# Shaping a minibinder against mycothiol acetyltransferase

A glutamine stands on an exposed helix of mycothiol acetyltransferase from Pseudomonadota, within reach of two helices of our 83-residue starting minibinder. The binder's helix 1 runs past it, while helix 3 lies between that helix and the target's first strand. All structures and binding effects here are computed rather than measured, and may be mistaken.

Target: MSTLQVQRVDYLNENDAKALVFLLDAYAQDPMGGGEALKQEATERLCADMARIPGAASFIAWLDGQPIGLINCFEGYSTFKAKPLLNVHDIAVLDGHRGQGVGQALLQAAEAHALSRGCCKLTLEVLSGNAPAMQSYKRFGFEQYELDPAAGQAQFMQKWL

Starting binder: SEEDEEYNRRLDALLREYSRYMRLAFEARFSGKASPEEIDRYFDLAEQAAEGLQQLADEFSGANAEEARELANAFFDLLRRYR

In silico complex, binder last:
């Protein structure tokens, strides 16, 4: 019987940090993750940098001691609710381990953490064309963000600096 | 399949129950108004949902049973950590 354990990452623990970088790098190389390995700088600095970000929290799914999935979260703030929120920035499960409940277990760990922090919601960004991810998030209870239905849907936009 | 549809229907219900009772437990805890017994009752209900996942794993086979068992184990671990 295999044993799945989802545990919070200690960014300053060498084994945890290596596992997190390994998983993120594997996802970055996946076609759905951009298709390129992480830069050397990212692999060396990620966990040290994240350790200094207030409200950063990450979890790793371990299957029989093997790191097979990650979730990276950052605490934000809902000004209208006057309460924190937890943004799920990355969630990824290694190829070969998908469709087995690992993503749901990672989301539940993030939710339990968010609840323990007094967060009023979880948030994430997802491509509307990614039907499997959309279905999985709706299954977990995510819904489209709408402030006023008549005003339309929020857009995720960026400007490079 | 018809068996997969029934499994997923029951899985979805248990996942939503677990999340609901975890939320209610923490709402009660942060309110400052709930007794320790009321908070513990919500965690008991979340635990019952996790036990339901274990029962689901016992009733089905193959990949469905493995998924339900792993989720149940993960949810028991979360209860142990946060309760």
């Amino acid at each position: 019987m295999s044993t799945l354990q989802v545990q919070r990452v200690d960014y300053l623990n060498e084994n945890d940090a290596k596992a997190l970088v390994f998983l993120l790098d594997a996802y970055a190389q996946d076609p759905m993750g951009g298709g390129e390995a992480l830069k050397q700088e990212a692999t060396e600095r990620l966990c040290a940098d994240m350790a200094r970000i207030p409200g950063a929290a990450s979890f790793i799914a371990w299957l029989d001691g093997q790191p097979i999935g990650l979730i990276n979260c950052f605490e934000g703030y809902s000004t209208f609710k006057a309460k924190p929120l937890l943004n799920v920035h990355d969630i990824a499960v290694l190829d070969g381990h998908r469709g087995q409940g690992v993503g749901q277990a990672l989301l539940q760990a993030a939710e339990a953490h968010a609840l323990s922090r007094g967060c009023c919601k979880l948030t994430l960004e997802v491509l509307s064309g990614n039907a499997p991810a959309m279905q999985s998030y709706k299954r977990f209870g995510f819904e489209q963000y709408e402030l006023d239905p008549a005003a339309g849907q929020a857009q995720f936009m960026q400007k490079w600096l | 399949s018809e068996e997969d549809e029934e499994y997923n229907r029951r899985l979805d219900a248990l996942l939503r129950e677990y999340s609901r009772y975890m939320r209610l437990a923490f709402e009660a805890r942060f309110s400052g108004k709930a007794s320790p017994e009321e908070i513990d009752r919500y965690f008991d209900l979340a635990e019952q949902a996790a036990e339901g996942l274990q029962q689901l794993a016992d009733e089905f086979s193959g990949a469905n049973a493995e998924e339900a068992r792993e989720l149940a184990n993960a949810f028991f671990d979360l209860l142990r950590r946060y309760r």

Each mutant is built on the best design so far and compared with it. Substitutions are always in the binder, and the residues they contact are the target's.

## Helix 3 and its neighbours

Problem: Binder L78 rests on target Q108 and A109, and R81 hydrogen-bonds to the V6 backbone. Does L78->H + R81->W make a better binder?

Solution: No, it is predicted to be far poorer. The model finds no reliable binding arrangement, perhaps because two bulky rings crowd the interface.

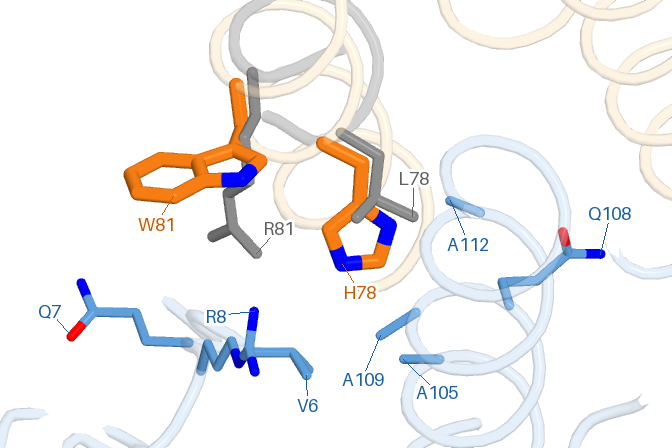
L78->H + R81->W near target V6, Q108 and A109, with old side chains gray, new ones orange and target residues blue. Dashes in these pictures mark polar contacts in a single prediction; the text goes by what most predictions agree on, which may be fewer bonds.

Problem: Binder F75 touches target Q108, D77 grazes Q5, and L78 meets Q108 and A109. Does F75->L + D77->S + L78->I help or hurt?

Solution: It helps, by prediction, and is carried forward. L75 and I78 keep the old partners, while S77 lies against Q5 and hydrogen-bonds to the V6 backbone. Binder E66, N73 and A74 gain contacts with target S2, T3 and L4, suggesting that helix 3 sits more snugly.

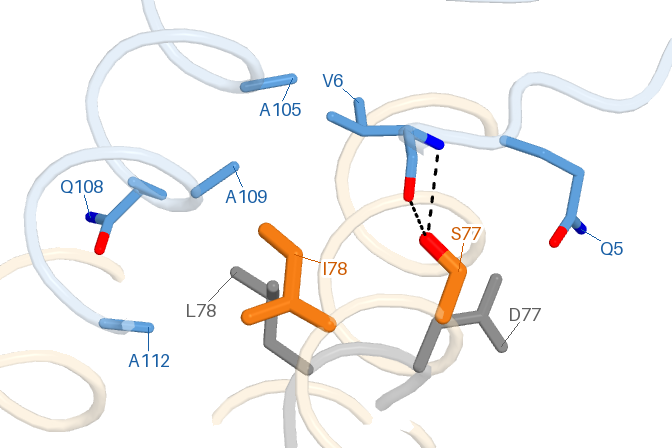
L78->I + D77->S beside target Q5, V6, Q108 and A109.

Problem: Binder Y18 leans on target Q108, while Y82 covers F59, A112, H113 and S116 and hydrogen-bonds to H113. What is the expected effect of Y18->T + Y82->M?

Solution: Binding is expected to diminish greatly. T18 loses steady contact and M82 keeps only A112. Helix 3 also loses several contacts with the target's N-terminus, and modest gains elsewhere apparently cannot compensate.

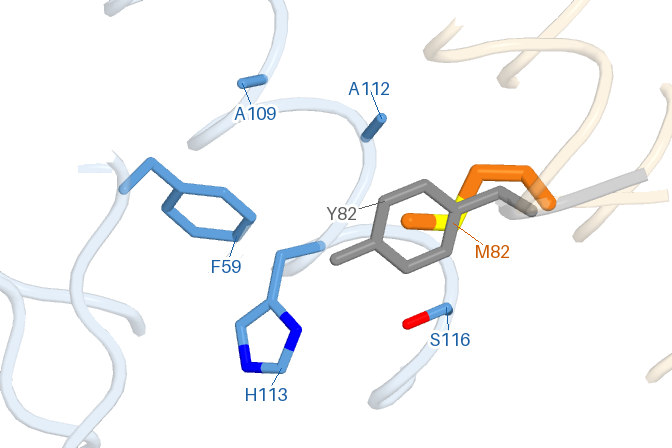
Y82->M beside target F59, A112, H113 and S116.

Problem: Binder S19 hydrogen-bonds to target Q108 and E111, F26 covers L115 and S116, R69 has no steady partner, and E70 engages S2, T3 and L4. Is S19->L + F26->M + R69->M + E70->Q stronger or weaker?

Solution: Much weaker, in the model. M26 and Q70 keep most partners and M69 finds none. L19 touches E111 and F140 but cannot make serine's side-chain hydrogen bonds, a plausible cost alongside binder Y18's lost contact with Q108.

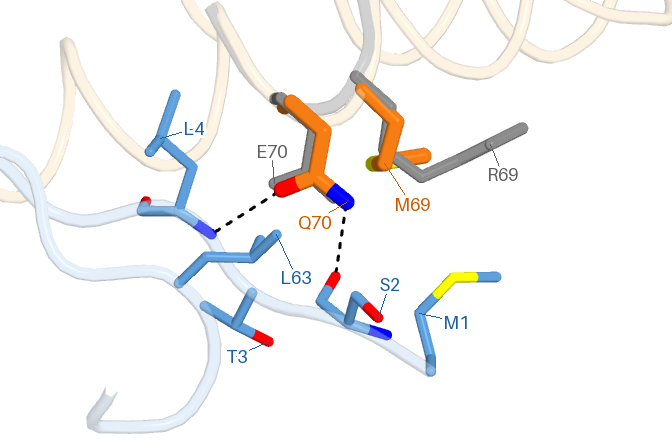
E70->Q + R69->M near target M1, S2, T3 and L4.

Problem: Binder D12 forms a salt bridge with target R139, and I78 touches Q108 and A109. Is D12->Y + I78->V deleterious?

Solution: Yes, it is predicted to be severely so. Y12 touches R139 without pairing with its charge, and the shorter V78 reaches only A109. Either loss could be responsible.

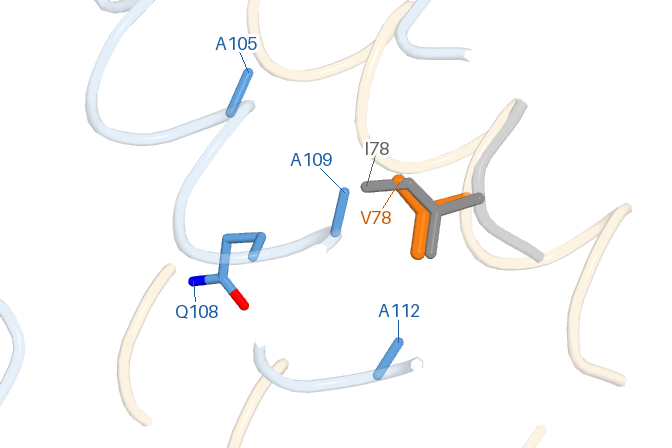
I78->V beside target Q108 and A109.

## Along the target's first strand

Problem: Binder A74 touches target L4 and shares a backbone hydrogen bond with it, while R81 now lies against R8. After A74->G + R81->Q, how well does the design bind?

Solution: Probably better than before, the model says, so both substitutions stay. G74 only brushes L4 and V6, but Q81 touches Q7 and hydrogen-bonds to the backbone of V6 and R8. Separating two positive charges may contribute, although this pair cannot apportion credit.

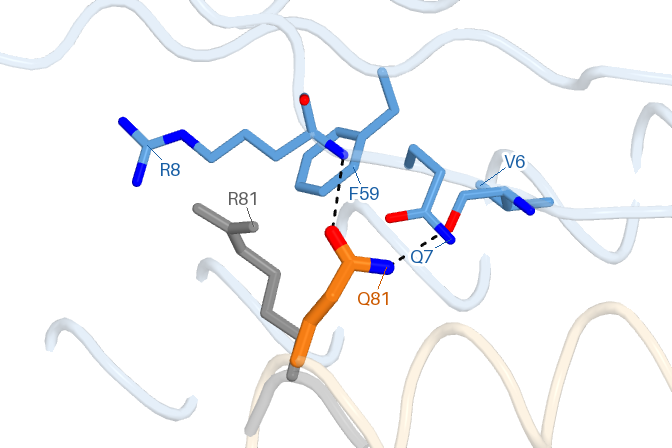
R81->Q beside target V6, Q7 and R8.

Problem: Binder F30 covers target S116 and G118, E66 grazes Q100, L75 touches Q108, and S77 engages Q5 and the V6 backbone. Is F30->Y + E66->K + L75->Y + S77->A a better binder?

Solution: No, it is computed to be much poorer. Y75 adds A105 and K66 stays peripheral, but Y30 loses S116 and A77 has no hydroxyl for the V6 backbone. Those losses, with binder D12 no longer resting on R139, may explain it.

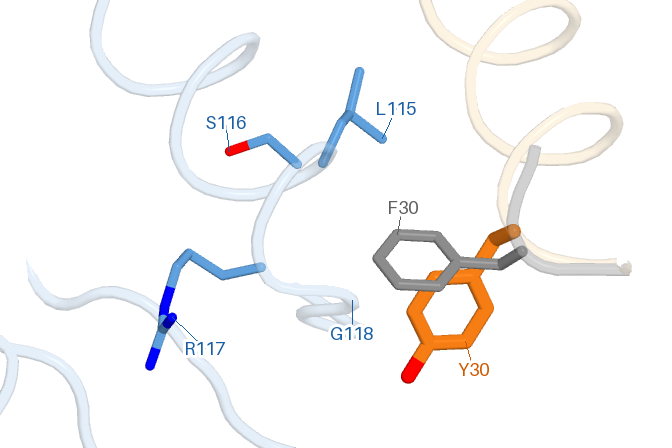
F30->Y beside target L115, S116 and G118.

Problem: Binder M22 skims target A112 and L115, E67 meets Q100 and G101, L75 touches Q108, and Q81 hydrogen-bonds to the strand. How does M22->F + E67->Q + L75->V + Q81->L rate?

Solution: It hurts predicted binding badly. F22 settles onto A112 and L115, but Q67 loses G101, V75 hardly reaches Q108, and L81 gives up the hydrogen bonds. Thinner contact along helix 3 is a likely cause.

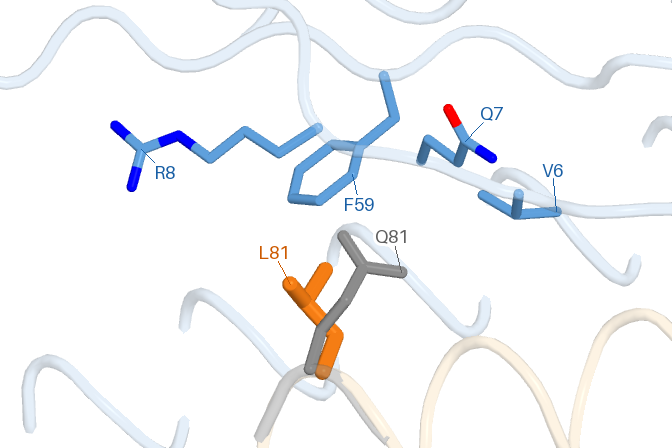
Q81->L near target V6, R8 and F59.

## Around target Q100, Q104 and R139

Problem: Binder L11 grazes target R139, L15 grazes Q104 and Q108, E70 hydrogen-bonds to S2 and the L4 backbone, and Y82 covers the patch around H113. What should L11->F + L15->N + E70->N + Y82->F do to binding?

Solution: It is expected to enhance binding, and all four are kept. F11 lies against R139, N15 hydrogen-bonds to Q104 and Q108, and N70 to the Q100 backbone. F82 covers the same patch without the hydrogen bond to H113, and binder E67 gains a salt bridge to R139. An amide plausibly suits the two glutamines better than leucine does.

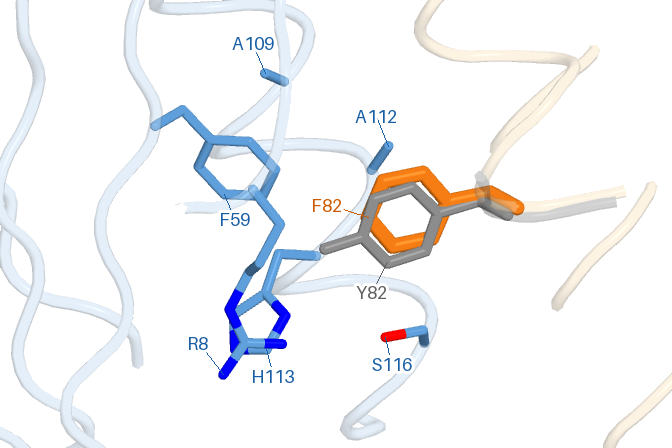
Y82->F beside target F59, A112, H113 and S116.

Problem: Binder E67 touches target Q100 and pairs with R139, G74 skims L4, V6 and A105, and R80 grazes Q5. Is E67->Y + G74->L + R80->D a stronger or weaker variant?

Solution: It is predicted to be weaker. Y67 spreads over G99, Q100 and G101, L74 gains firmer contacts including V102, and D80 has no steady partner. The extra packing may not repay the lost salt bridge and binder N15's lost hydrogen bond to Q104.

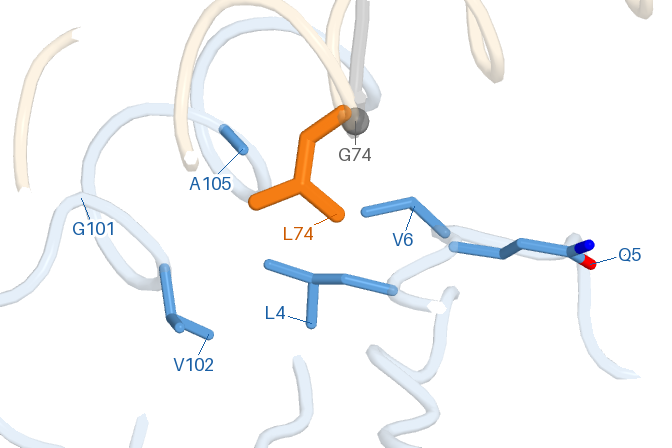
G74->L among target L4, V6, V102 and A105.

## The patch at target A109

Problem: Binder E66 touches target Q100, N70 engages L4 and the Q100 backbone, N73 meets T3 and L4, and I78 sits on Q108 and A109. Is E66->S + N70->L + N73->Q + I78->E deleterious?

Solution: Yes, strongly so in the prediction. S66 and L70 largely let go of Q100, and binder N15 loses Q104. Q73 and E78 find backbone hydrogen bonds, but a carboxylate among target A109 and A112 is probably costly to strip of water.

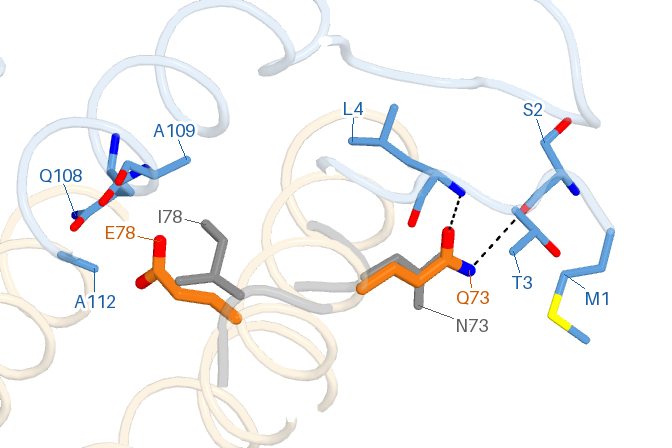
I78->E + N73->Q near target S2, L4, A109 and A112.

Problem: Binder D12 pairs with target R139, and I78 touches Q108 and A109. How well does D12->K + I78->W bind?

Solution: Probably far less well, according to the model. K12 puts a positive charge beside R139. W78 reaches V6, F59, A109 and A112, yet binder N15 loses its bonds to both glutamines, suggesting that the ring may shift the binder.

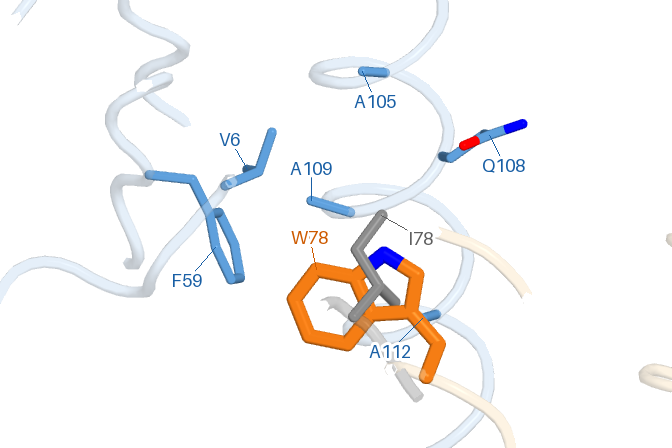
I78->W among target V6, F59, A109 and A112.

Problem: Binder S19 hydrogen-bonds to target Q108 and E111, while I78 rests on Q108 and A109. Does S19->H + I78->L give a better binder?

Solution: No, a poorer one is predicted. H19 keeps both hydrogen-bond partners and adds F140, and L78 adds V6, so local contacts do not explain the decline. Binder N15's loss of Q104 and D12's looser contact with R139 might.

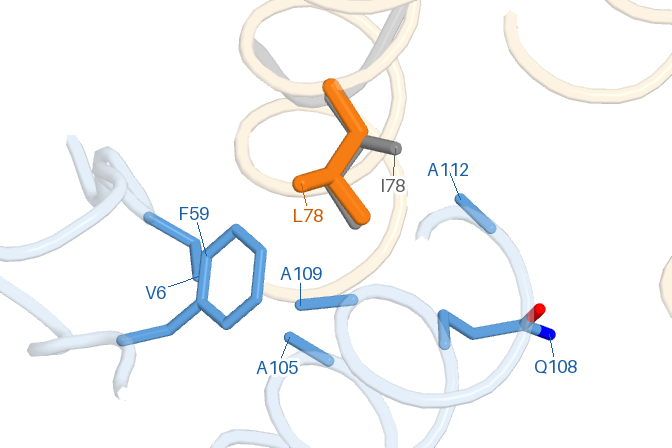
I78->L beside target V6, Q108 and A109.

Problem: Binder F30 covers target S116 and G118, L75 touches Q108, and I78 meets Q108 and A109. Does F30->A + L75->F + I78->R help or hurt?

Solution: It hurts computed binding greatly. F75 keeps Q108, but A30 loses steady contact and binder N15 loses both glutamines. R78 hydrogen-bonds to the V6 backbone, yet its charge probably suits the surrounding alanines poorly.

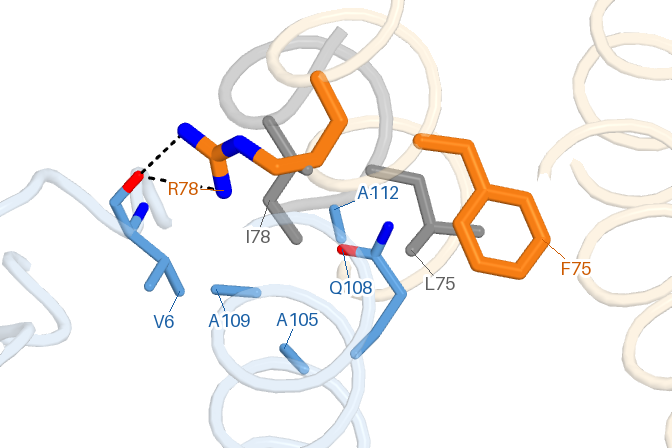
I78->R + L75->F near target V6, Q108, A109 and A112.

## The rim of the interface

Problem: Binder R69 touches target M1, and F82 covers F59, A112, H113 and S116. What effect is expected from R69->K + F82->I?

Solution: Essentially none is expected, and the best design so far stays. K69 hydrogen-bonds to S2, while I82 keeps only A112. Either the ring is dispensable here or the substitutions offset each other.

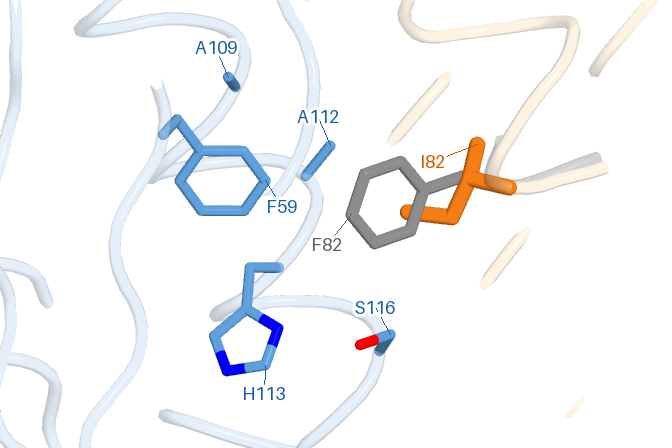
F82->I near target F59, A112, H113 and S116.

Problem: Binder F11 lies against target R139, and Q81 touches Q7 and hydrogen-bonds to the V6 and R8 backbone. Is F11->Y + Q81->T stronger or weaker?

Solution: Neither: it is predicted to be about on par, and is not adopted. Y11 keeps R139, while T81 has no steady contact. Removing arginine from position 81 may therefore have mattered more than adding glutamine's hydrogen bonds.

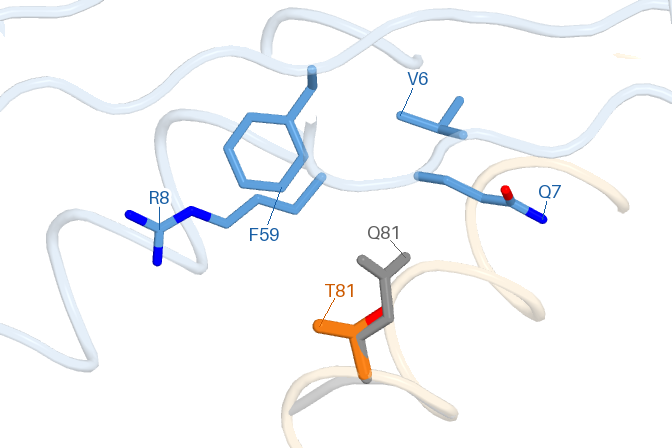
Q81->T near target V6, Q7 and R8.

Problem: Binder N8 hydrogen-bonds to target R139, N15 to Q104 and Q108, S19 to Q108 and E111, and N70 to the Q100 backbone. Is N8->W + N15->T + S19->H + N70->L deleterious?

Solution: Yes, a large loss is predicted. W8 and T15 only brush their partners, H19 keeps just E111, and L70 just L4. Binder F11 and D12 also lose packing against R139, so the polar network appears to unravel.

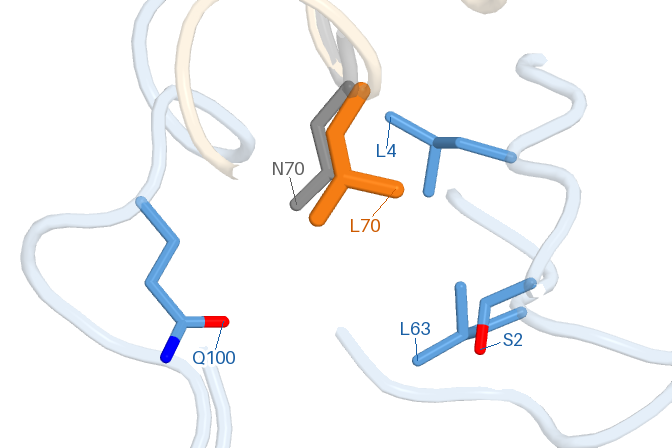
N70->L near target L4 and Q100.

## The whole interface

The best design overall carries F75->L + D77->S + L78->I, then A74->G + R81->Q, then L11->F + L15->N + E70->N + Y82->F. It is predicted to bind far better than the start, with a confidently modelled interface.

Final binder: SEEDEEYNRRFDALNREYSRYMRLAFEARFSGKASPEEIDRYFDLAEQAAEGLQQLADEFSGANAEEARNLANGLFSILRQFR

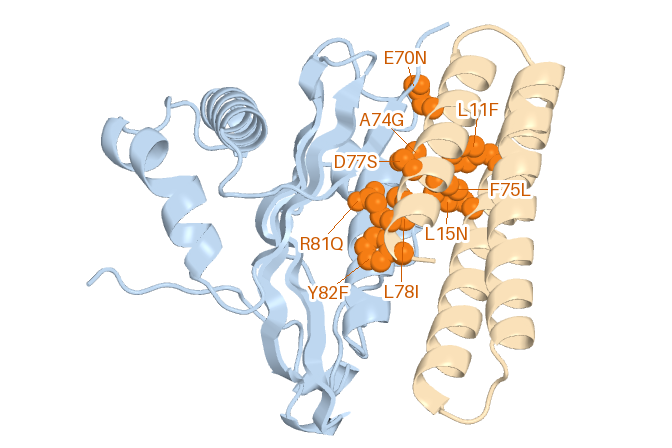
The final complex, with the target pale blue, the binder pale orange and side chains that differ from the start as orange spheres.

No mutant isolates a single substitution, so the preferences are inferences. On binder helix 1, the predictions favor N15 and S19 hydrogen-bonding around target Q108, with Y18 alongside. Target R139 suits acids at binder 12 and 67, an amide at 8 and a ring at 11. Binder F26 and F30 cover target L115, S116 and G118.

On helix 3, they favor leucine at 75 and isoleucine at 78 against target Q108 and A109, glycine at 74, and N70 and S77 bonding to target backbone. Position 81 suits a neutral polar residue, and 82 accepts phenylalanine or, alongside K69, isoleucine.

They disfavor charges or large rings at binder 78, positive charges facing target R8 or R139, and extra packing that comes at the expense of the hydrogen bonds around target Q104 and Q108.